Researcher: An arginine juts from a helix of the target, a glyoxalase from Cytophagales, toward the VH loops of an antibody Fv.

The target sequence is: MNNESRQMPDRPVVDTRPTAVSVAEQFQNQTLRPVLKLLDAGLMTYWLHHLPKRKTPFERFTKPEKLAHIERAIRDDTKLRLTLVGMVLGQFTPEEWAIFTANESELTRRLLTLLIQRLQSHIDT

The starting Fv is: VH: QITLKESGPTLVKPTQTLTLTCTVSGFSLTDYDVHWIRQPPGKALEWLGVIYLEGKKYYNAAFMSRLTITKDNSKNQVVLTMNNMDPVDTATYYCARAQLLLGGLDYWGQGTLVTVSS VL: DIQMTQSPSSLSASVGDRVTITCKASQDILFFLAWYQQKPGKAPKLLIYDANSRATGVPDRFSGSGYGTDFTFTISSLQPEDIATYFCQQGINKYWTFGQGTKLEIK

Computed backbone of the complex, before any changes:
Amino acid sequence: MNNESRQMPDRPVVDTRPTAVSVAEQFQNQTLRPVLKLLDAGLMTYWLHHLPKRKTPFERFTKPEKLAHIERAIRDDTKLRLTLVGMVLGQFTPEEWAIFTANESELTRRLLTLLIQRLQSHIDT
Amino acid sequence: QITLKESGPTLVKPTQTLTLTCTVSGFSLTDYDVHWIRQPPGKALEWLGVIYLEGKKYYNAAFMSRLTITKDNSKNQVVLTMNNMDPVDTATYYCARAQLLLGGLDYWGQGTLVTVSS
Amino acid sequence: DIQMTQSPSSLSASVGDRVTITCKASQDILFFLAWYQQKPGKAPKLLIYDANSRATGVPDRFSGSGYGTDFTFTISSLQPEDIATYFCQQGINKYWTFGQGTKLEIK
């Protein structure tokens, strides 16, 4: 792979299983997980910025309530969802875009699941 | 063992208020959302509403003027109240549990048939 | 309100046949679609969630596919015990909707 013209930050190494059984699983392990790890703080910062004013602040929710709120927001809030997805897609090389568009339905499904899990991983305990 | 069970009257007169209780076991109402669904005899499933684990409620617009869902976490009970019953409301009423990330209703009560007639 | 339209409304097939049921959403629901099996006199049973994932204990002859607005449910080799009505359901937001159902009979 030639990276001479790349104008994006290098990605952290992610320890994944060495054997993948499908193109989608390979892309998830080799592209999606490293990109999500690269963006981790930025994704969480945007989530906190996006939270609406509420009588009960998000930080006072119980853990199950926080986890549910993240999942529901990714499902319900089109602006939030498209912004977070766009942050990830913006990191793709042209070769990664080709793989993604050829497998868009399955890879979007995996990406949304990983985004939910990434944000949920910030919830204490 | 995860269970949900609907209880309440099986016969209601027109204009009366229906109250059904869903008693759950094997999970906590502070961890899962509970939905109400009904099915008129021989017809499709019709979503009525949901009460979230944190207590927020959302109703099908067609019923929101006469429908209330409440719960008591300590009694493991979710209560459906539907005002101004009409013969077209004759149906089997179900409560069901939603699991996070599954996107569906993984456990259902057996249902209770409510007949609305004079 | 998101409408879910199933096709066909009923069908007959023979044991061993491949059966296909479709579900169309009136707007984009991504992959937030479930399929249920309902046998007469019983509560519905979840078979497929998130468009293509089998629920625990569901035989591998049952499958789902689709994304966006067009979804397909397939039984690869129909068995006698698969006589039921099948429903799709969208769950993209807090307001859920079921399809009108597809009644499956054995010839």
């Amino acid at each position: 792979m030639n990276n001479e013209s790349r104008q994006m930050p290098d990605r952290p190494v992610v320890d994944t299983r060495p054997t993948a059984v499908s193109v989608a699983e390979q892309f998830q392990n080799q592209t999606l997980r490293p990109v999500l790890k690269l963006l981790d703080a930025g994704l969480m910062t945007y989530w906190l910025h996006h939270l609406p004013k509420r009588k009960t602040p998000f930080e006072r929710f119980t853990k199950p309530e926080k986890l549910a709120h993240i999942e529901r927001a990714i499902r319900d809030d089109t602006k939030l969802r498209l912004t977070l997805v766009g942050m990830v897609l913006g990191q793709f090389t042209p070769e990664e875009w080709a793989i993604f568009t050829a497998n868009e339905s399955e890879l979007t499904r995996r990406l949304l699941t990983l985004l939910i899990q990434r944000l949920q991983s910030h919830i204490d305990t | 063992q995860i269970t949900l069970k609907e209880s309440g009257p099986t016969l209601v007169k027109p204009t009366q208020t229906l109250t059904l209780t869903c008693t759950v076991s094997g999970f906590s109402l502070t961890d899962y959302d509970v939905h109400w669904i009904r099915q008129p005899p021989g017809k499709a499933l019709e979503w009525l509403g949901v009460i979230y684990l944190e207590g927020k409620k959302y109703y099908n617009a067609a019923f929101m003027s006469r429908l209330t869902i409440t719960k008591d976490n300590s009694k493991n009970q979710v209560v459906l109240t539907m005002n101004n019953m009409d013969p077209v409301d004759t149906a089997t009423y179900y409560c069901a549990r939603a699991q996070l990330l599954l996107g569906g209703l993984d456990y259902w009560g057996q249902g209770t048939l409510v007949t609305v007639s004079s | 309100d998101i409408q879910m339209t199933q096709s066909p409304s009923s069908l007959s097939a023979s044991v061993g046949d491949r059966v296909t049921i479709t579900c169309k959403a009136s707007q984009d629901i991504l992959f937030f679609l479930a399929w249920y099996q309902q046998k007469p006199g019983k509560a519905p049973k979840l078979l497929i969630y998130d468009a293509n994932s089998r629920a625990t204990g569901v035989p591998d002859r049952f499958s789902g596919s689709g994304y966006g607005t067009d979804f397909t449910f397939t039984i690869s080799s129909l068995q006698p015990e698969d006589i039921a009505t099948y429903f799709c359901q969208q769950g993209i937001n807090k307001y859920w909707t079921f399809g009108q159902g597809t009644k499956l009979e054995i010839k």

How do the two meet?

Modeller: All structures and binding effects here are computed predictions, with no experimental measurement behind them. Numbering runs sequentially along each chain, and binder residues carry the label VH or VL. That arginine, target R72, forms salt bridges with VH D33 and VH E54 and rests against VH Y52. The VL loops meet other target arginines, R75, R81 and R109.

Researcher: What does VH L53→V in CDR-H2 do?

Modeller: It is predicted to impair binding relative to the starting design. The leucine lies against target P64, E65 and A68, while the mutant cannot be placed reliably on the target. Valine is shorter and may not reach that surface.

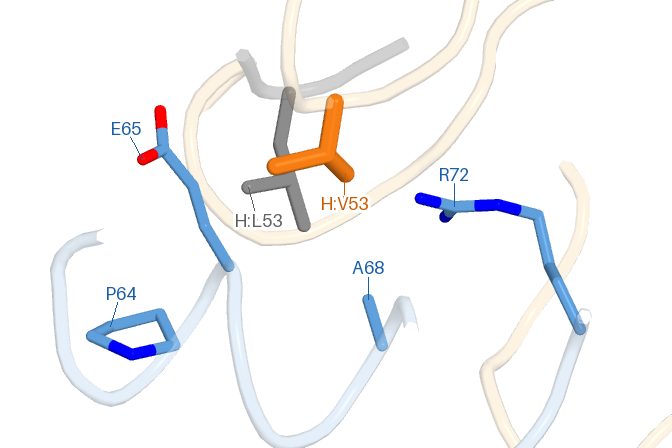
VH L53→V near target P64, E65, A68 and R72, with the old side chain gray, the new one orange and target residues blue. These views use one predicted model apiece and draw its polar contacts as dashes; the text goes by what most predictions agree on, which may be fewer bonds.

Researcher: And VL L30→T in CDR-L1?

Modeller: This replacement is predicted to be harmful. The leucine leans on target R81, and the mutant has no dependable pose to compare. A small, polar threonine plausibly covers the arginine's hydrocarbon stem less well.

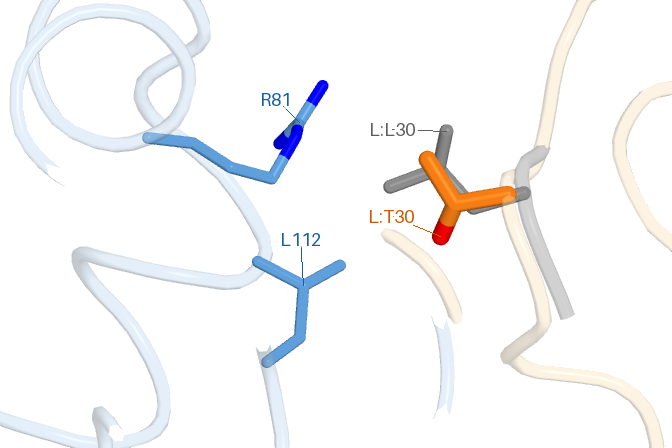
VL L30→T with target R81 and L112.

Researcher: How about VL K94→T in CDR-L3?

Modeller: Threonine here is predicted to impair binding. The lysine only grazes target D76, and the mutant's placement is uncertain. Opposite charges attract even without close contact, so losing the positive charge may be the cost.

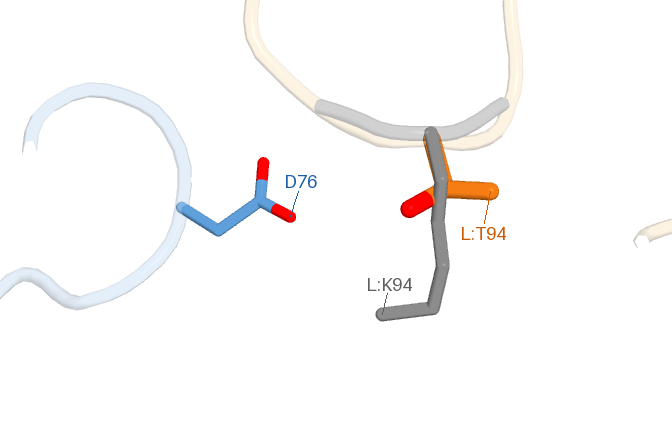
VL K94→T beside target D76, with the mutant overlaid on the earlier pose.

Researcher: What happens with VL N93→D, next door?

Modeller: That is predicted to improve binding, and the mutant becomes the best design so far. The asparagine brushes target D76, and the aspartate lightly touches target R75, D76 and T78. Its negative charge may suit this arginine-rich area despite the nearby D76, though such faint contacts do not settle the reason.

Elsewhere, VH Y52 gains a hydrogen bond to target D76, VL F31 reaches target T108, and VL D50 gains a backbone hydrogen bond with target R109. In exchange, VH E54 leaves target E65, VL L30 leaves target R81, and VH L101 loses its backbone hydrogen bond with target E71.

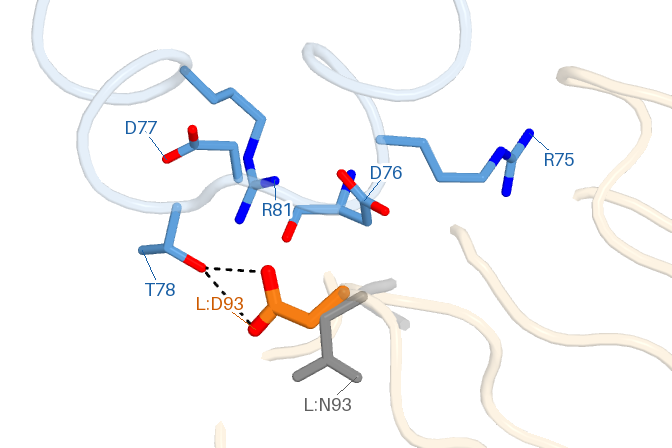
VL N93→D among target R75, D76, D77, T78 and R81, with the earlier binder overlaid on the mutant's pose.

Researcher: With that aspartate carried forward, what about VH Y52→L in CDR-H2?

Modeller: It is predicted to be very harmful. The tyrosine lies against target R72 and hydrogen bonds to target D76. No trustworthy pose emerges for leucine, but it has neither a flat ring nor a hydroxyl, so it probably fills both roles poorly.

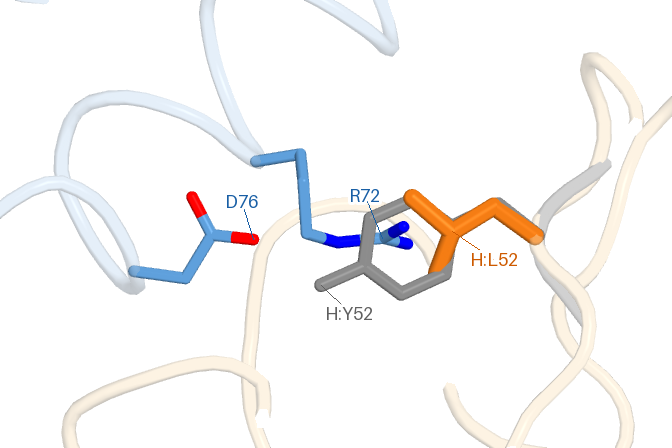
VH Y52→L with target R72 and D76, overlaid on the earlier pose.

Researcher: What comes of VL F31→E in CDR-L1?

Modeller: Glutamate is predicted to impair binding severely. The phenylalanine covers target T108, R109 and L112, whereas the mutant's contacts are unresolved. An acid could in principle pair with the arginine, but this patch seems to prefer a broad nonpolar surface.

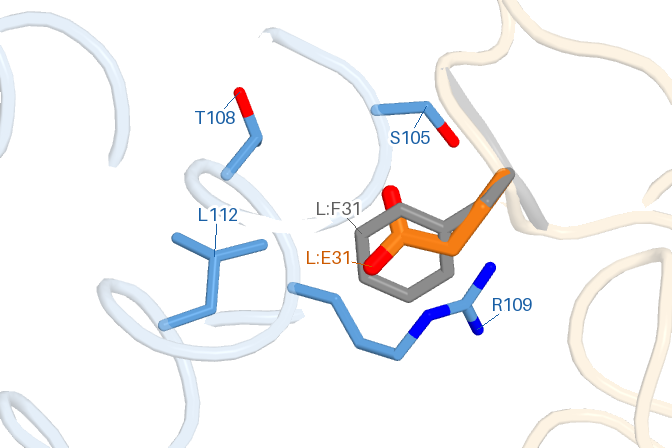
VL F31→E with target S105, T108, R109 and L112, overlaid on the earlier pose.

Researcher: And VH L102→F in CDR-H3?

Modeller: This one is predicted to be strongly harmful. The leucine makes only glancing contact with target R75, and the mutant has no reliable pose. A larger, rigid ring might crowd the interface or disturb the loop, but the contacts do not explain so large an effect.

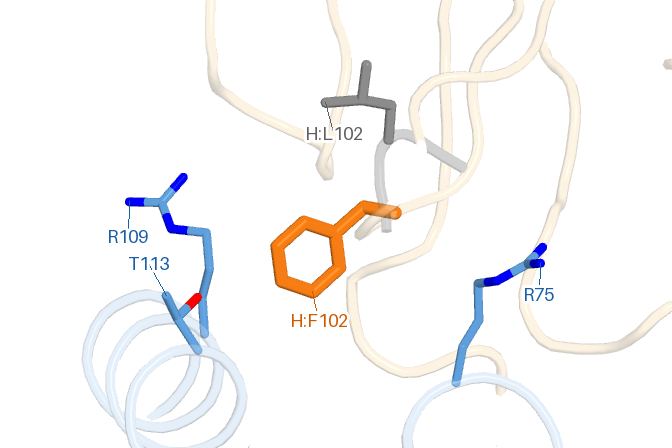
VH L102→F near target R75, R109 and T113.

Researcher: How does VL F32→E in CDR-L1 fare?

Modeller: It is predicted to impair binding greatly. In the best design so far, the ring sits against target R75 and L112. Where glutamate would sit is unclear, but it likely gives up that packing and brings a charge close to a leucine.

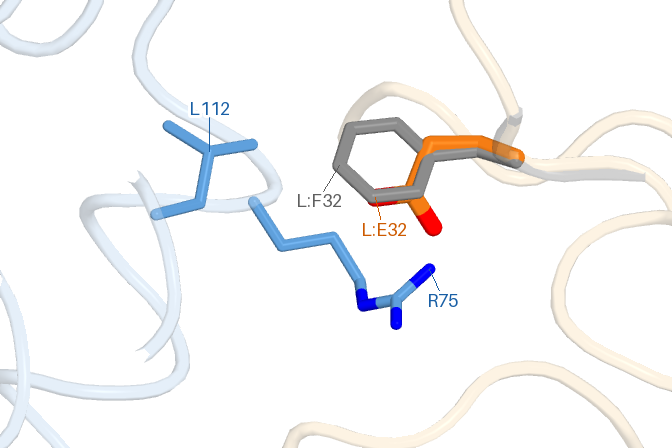
VL F32→E with target R75 and L112, overlaid on the earlier pose.

Researcher: What about VL I92→T in CDR-L3?

Modeller: The replacement is predicted to be harmful. The isoleucine just skims target R75 and R81, and the mutant cannot be positioned with confidence. These sparse contacts offer no clear explanation.

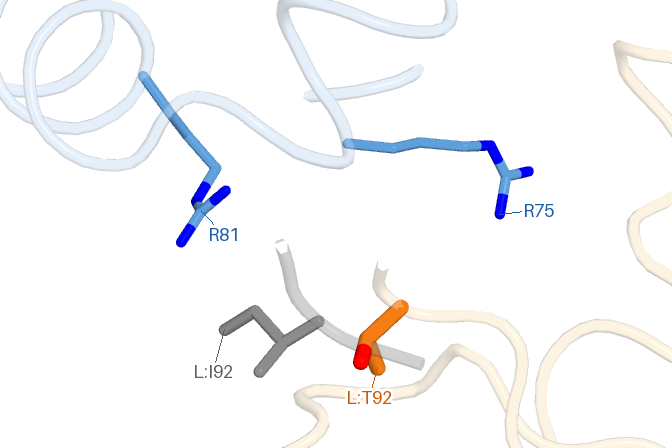
VL I92→T beside target R75 and R81.

Researcher: And VL K94→N in the same loop?

Modeller: Asparagine is predicted to be very harmful. In the best design so far, the lysine rests on target D76 and hydrogen bonds to its backbone, while the mutant's pose is uncertain. Asparagine and threonine are both shorter and neutral, which suggests that reach, positive charge or both matter here.

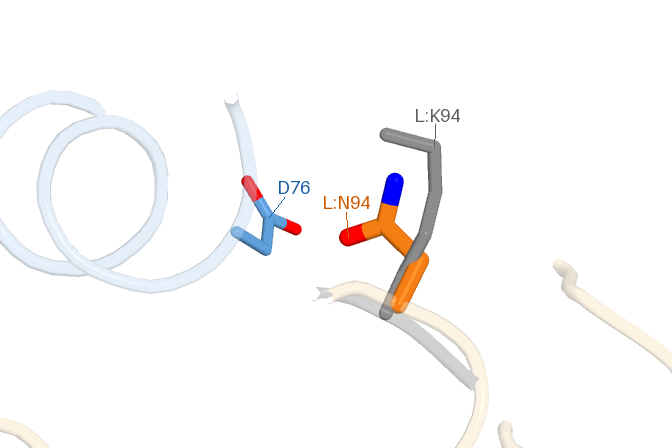
VL K94→N beside target D76, overlaid on the earlier pose.

Researcher: What does VH K56→L in CDR-H2 do?

Modeller: It is predicted to improve binding greatly, and it joins VL D93 in the best design so far. The lysine holds its positive charge close to target R54, whereas leucine nestles against that arginine. The likely benefit is that repulsion gives way to packing.

Meanwhile, VH E54 gains contact with target F61 and E65, and VH L101 recovers its backbone hydrogen bond with target E71. VL K94 loses its hydrogen bond to the backbone of target D76, so that particular bond appears dispensable.

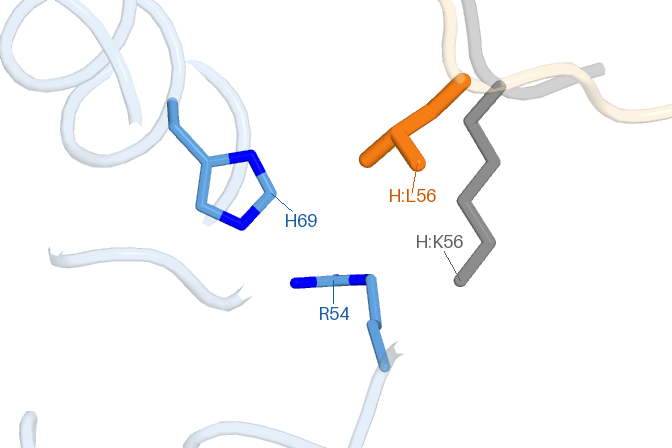
VH K56→L with target R54 and H69.

Researcher: From that design, how about VH E54→Q, also in CDR-H2?

Modeller: Glutamine is predicted to impair binding sharply. The glutamate touches target F61 and E65, hydrogen bonds to target H69 and forms a salt bridge with target R72. The mutant yields no dependable pose. Since glutamine has nearly the same size and can still hydrogen bond, the missing charge is the probable cause.

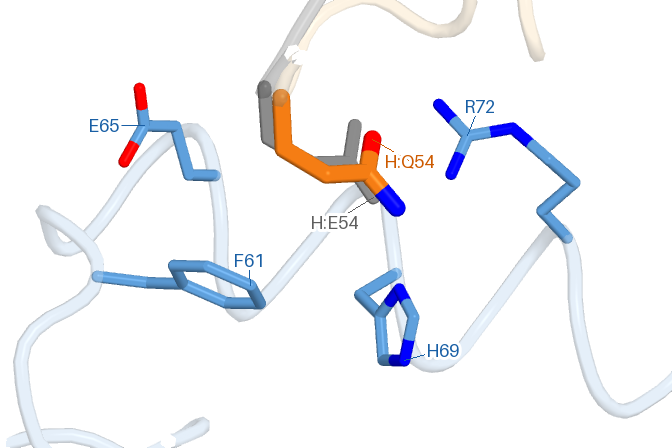
VH E54→Q with target F61, E65, H69 and R72, overlaid on the earlier pose.

Researcher: And VH D33→I in CDR-H1?

Modeller: That mutant is predicted to be highly harmful to binding. The aspartate supplies the other salt bridge to target R72. Isoleucine's contacts cannot be assigned, but it has no way to form that bridge and may leave the arginine's charge less well compensated.

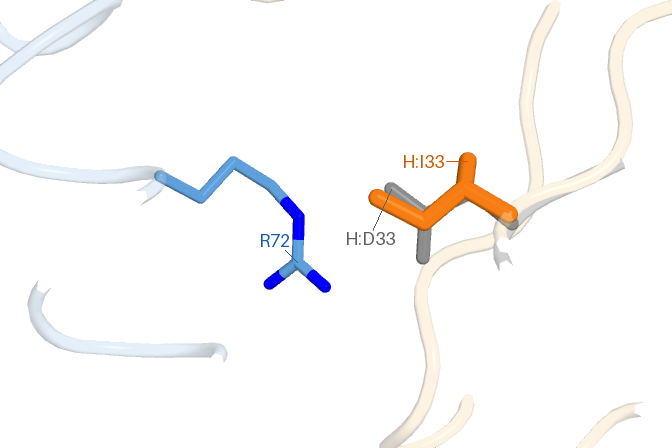
VH D33→I beside target R72, overlaid on the earlier pose.

Researcher: What happens with VL I92→S in CDR-L3?

Modeller: Serine is predicted to be helpful, and it is kept. By this stage the isoleucine presses on target R81, while serine lightly touches target R75, D76, T78 and R81. Framework residue VL Y67 gains packing against target T108. Lost are the backbone hydrogen bond between VH L101 and target E71, a hydrogen bond from VL N52 to target R109, and the packing of VL K94 against target D76.

Polarity alone is an unlikely explanation, given the result with threonine. A small, unbranched side chain may let the loop settle differently, but the two replacements enter different designs, as only the serine mutant has VH L56.

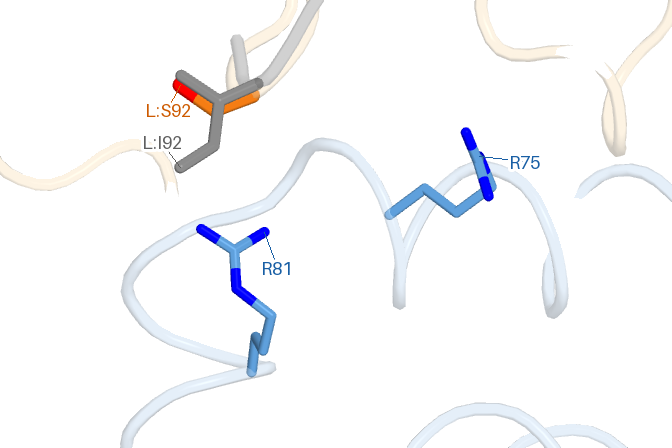
VL I92→S beside target R75 and R81.

Researcher: Which design is best overall?

Modeller: The one combining VL N93→D, VH K56→L and VL I92→S. Together they are predicted to improve binding greatly over the start, and the interface is modelled with confidence.

Its sequence is: VH: QITLKESGPTLVKPTQTLTLTCTVSGFSLTDYDVHWIRQPPGKALEWLGVIYLEGLKYYNAAFMSRLTITKDNSKNQVVLTMNNMDPVDTATYYCARAQLLLGGLDYWGQGTLVTVSS VL: DIQMTQSPSSLSASVGDRVTITCKASQDILFFLAWYQQKPGKAPKLLIYDANSRATGVPDRFSGSGYGTDFTFTISSLQPEDIATYFCQQGSDKYWTFGQGTKLEIK

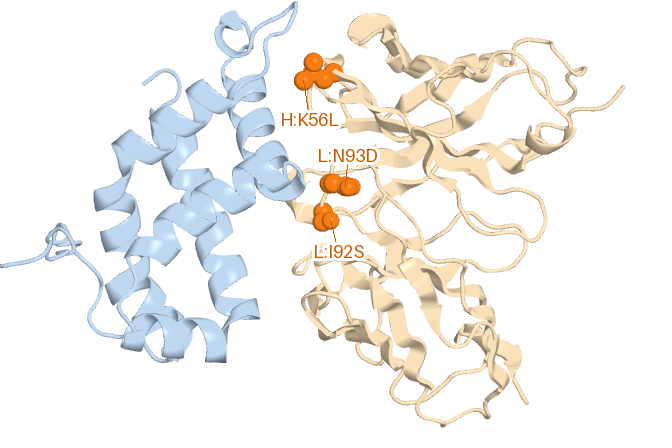
The whole final complex, with the target pale blue, the binder pale orange and side chains that differ from the start as orange spheres.

Researcher: What does this target want from a binder?

Modeller: The predictions favor different partners for different arginines. Target R72 calls for acids at VH 33 and VH 54, plus a tyrosine at VH 52 that also bonds to target D76. Target R75 and R109, lying beside L112, suit aromatic rings at VL 32 and VL 31, and target R54 suits leucine at VH 56.

They also favor leucines at VH 53 and VL 30 for packing. In CDR-L3, they prefer serine at VL 92, aspartate at VL 93 and lysine at VL 94, which forms a salt bridge with target D76 in the final model.

They argue against removing the salt-bridging charges, shortening the packing leucines, or placing phenylalanine at VH 102 or a positive charge beside target R54. However basic the site looks, they also disfavor trading either CDR-L1 ring for glutamate.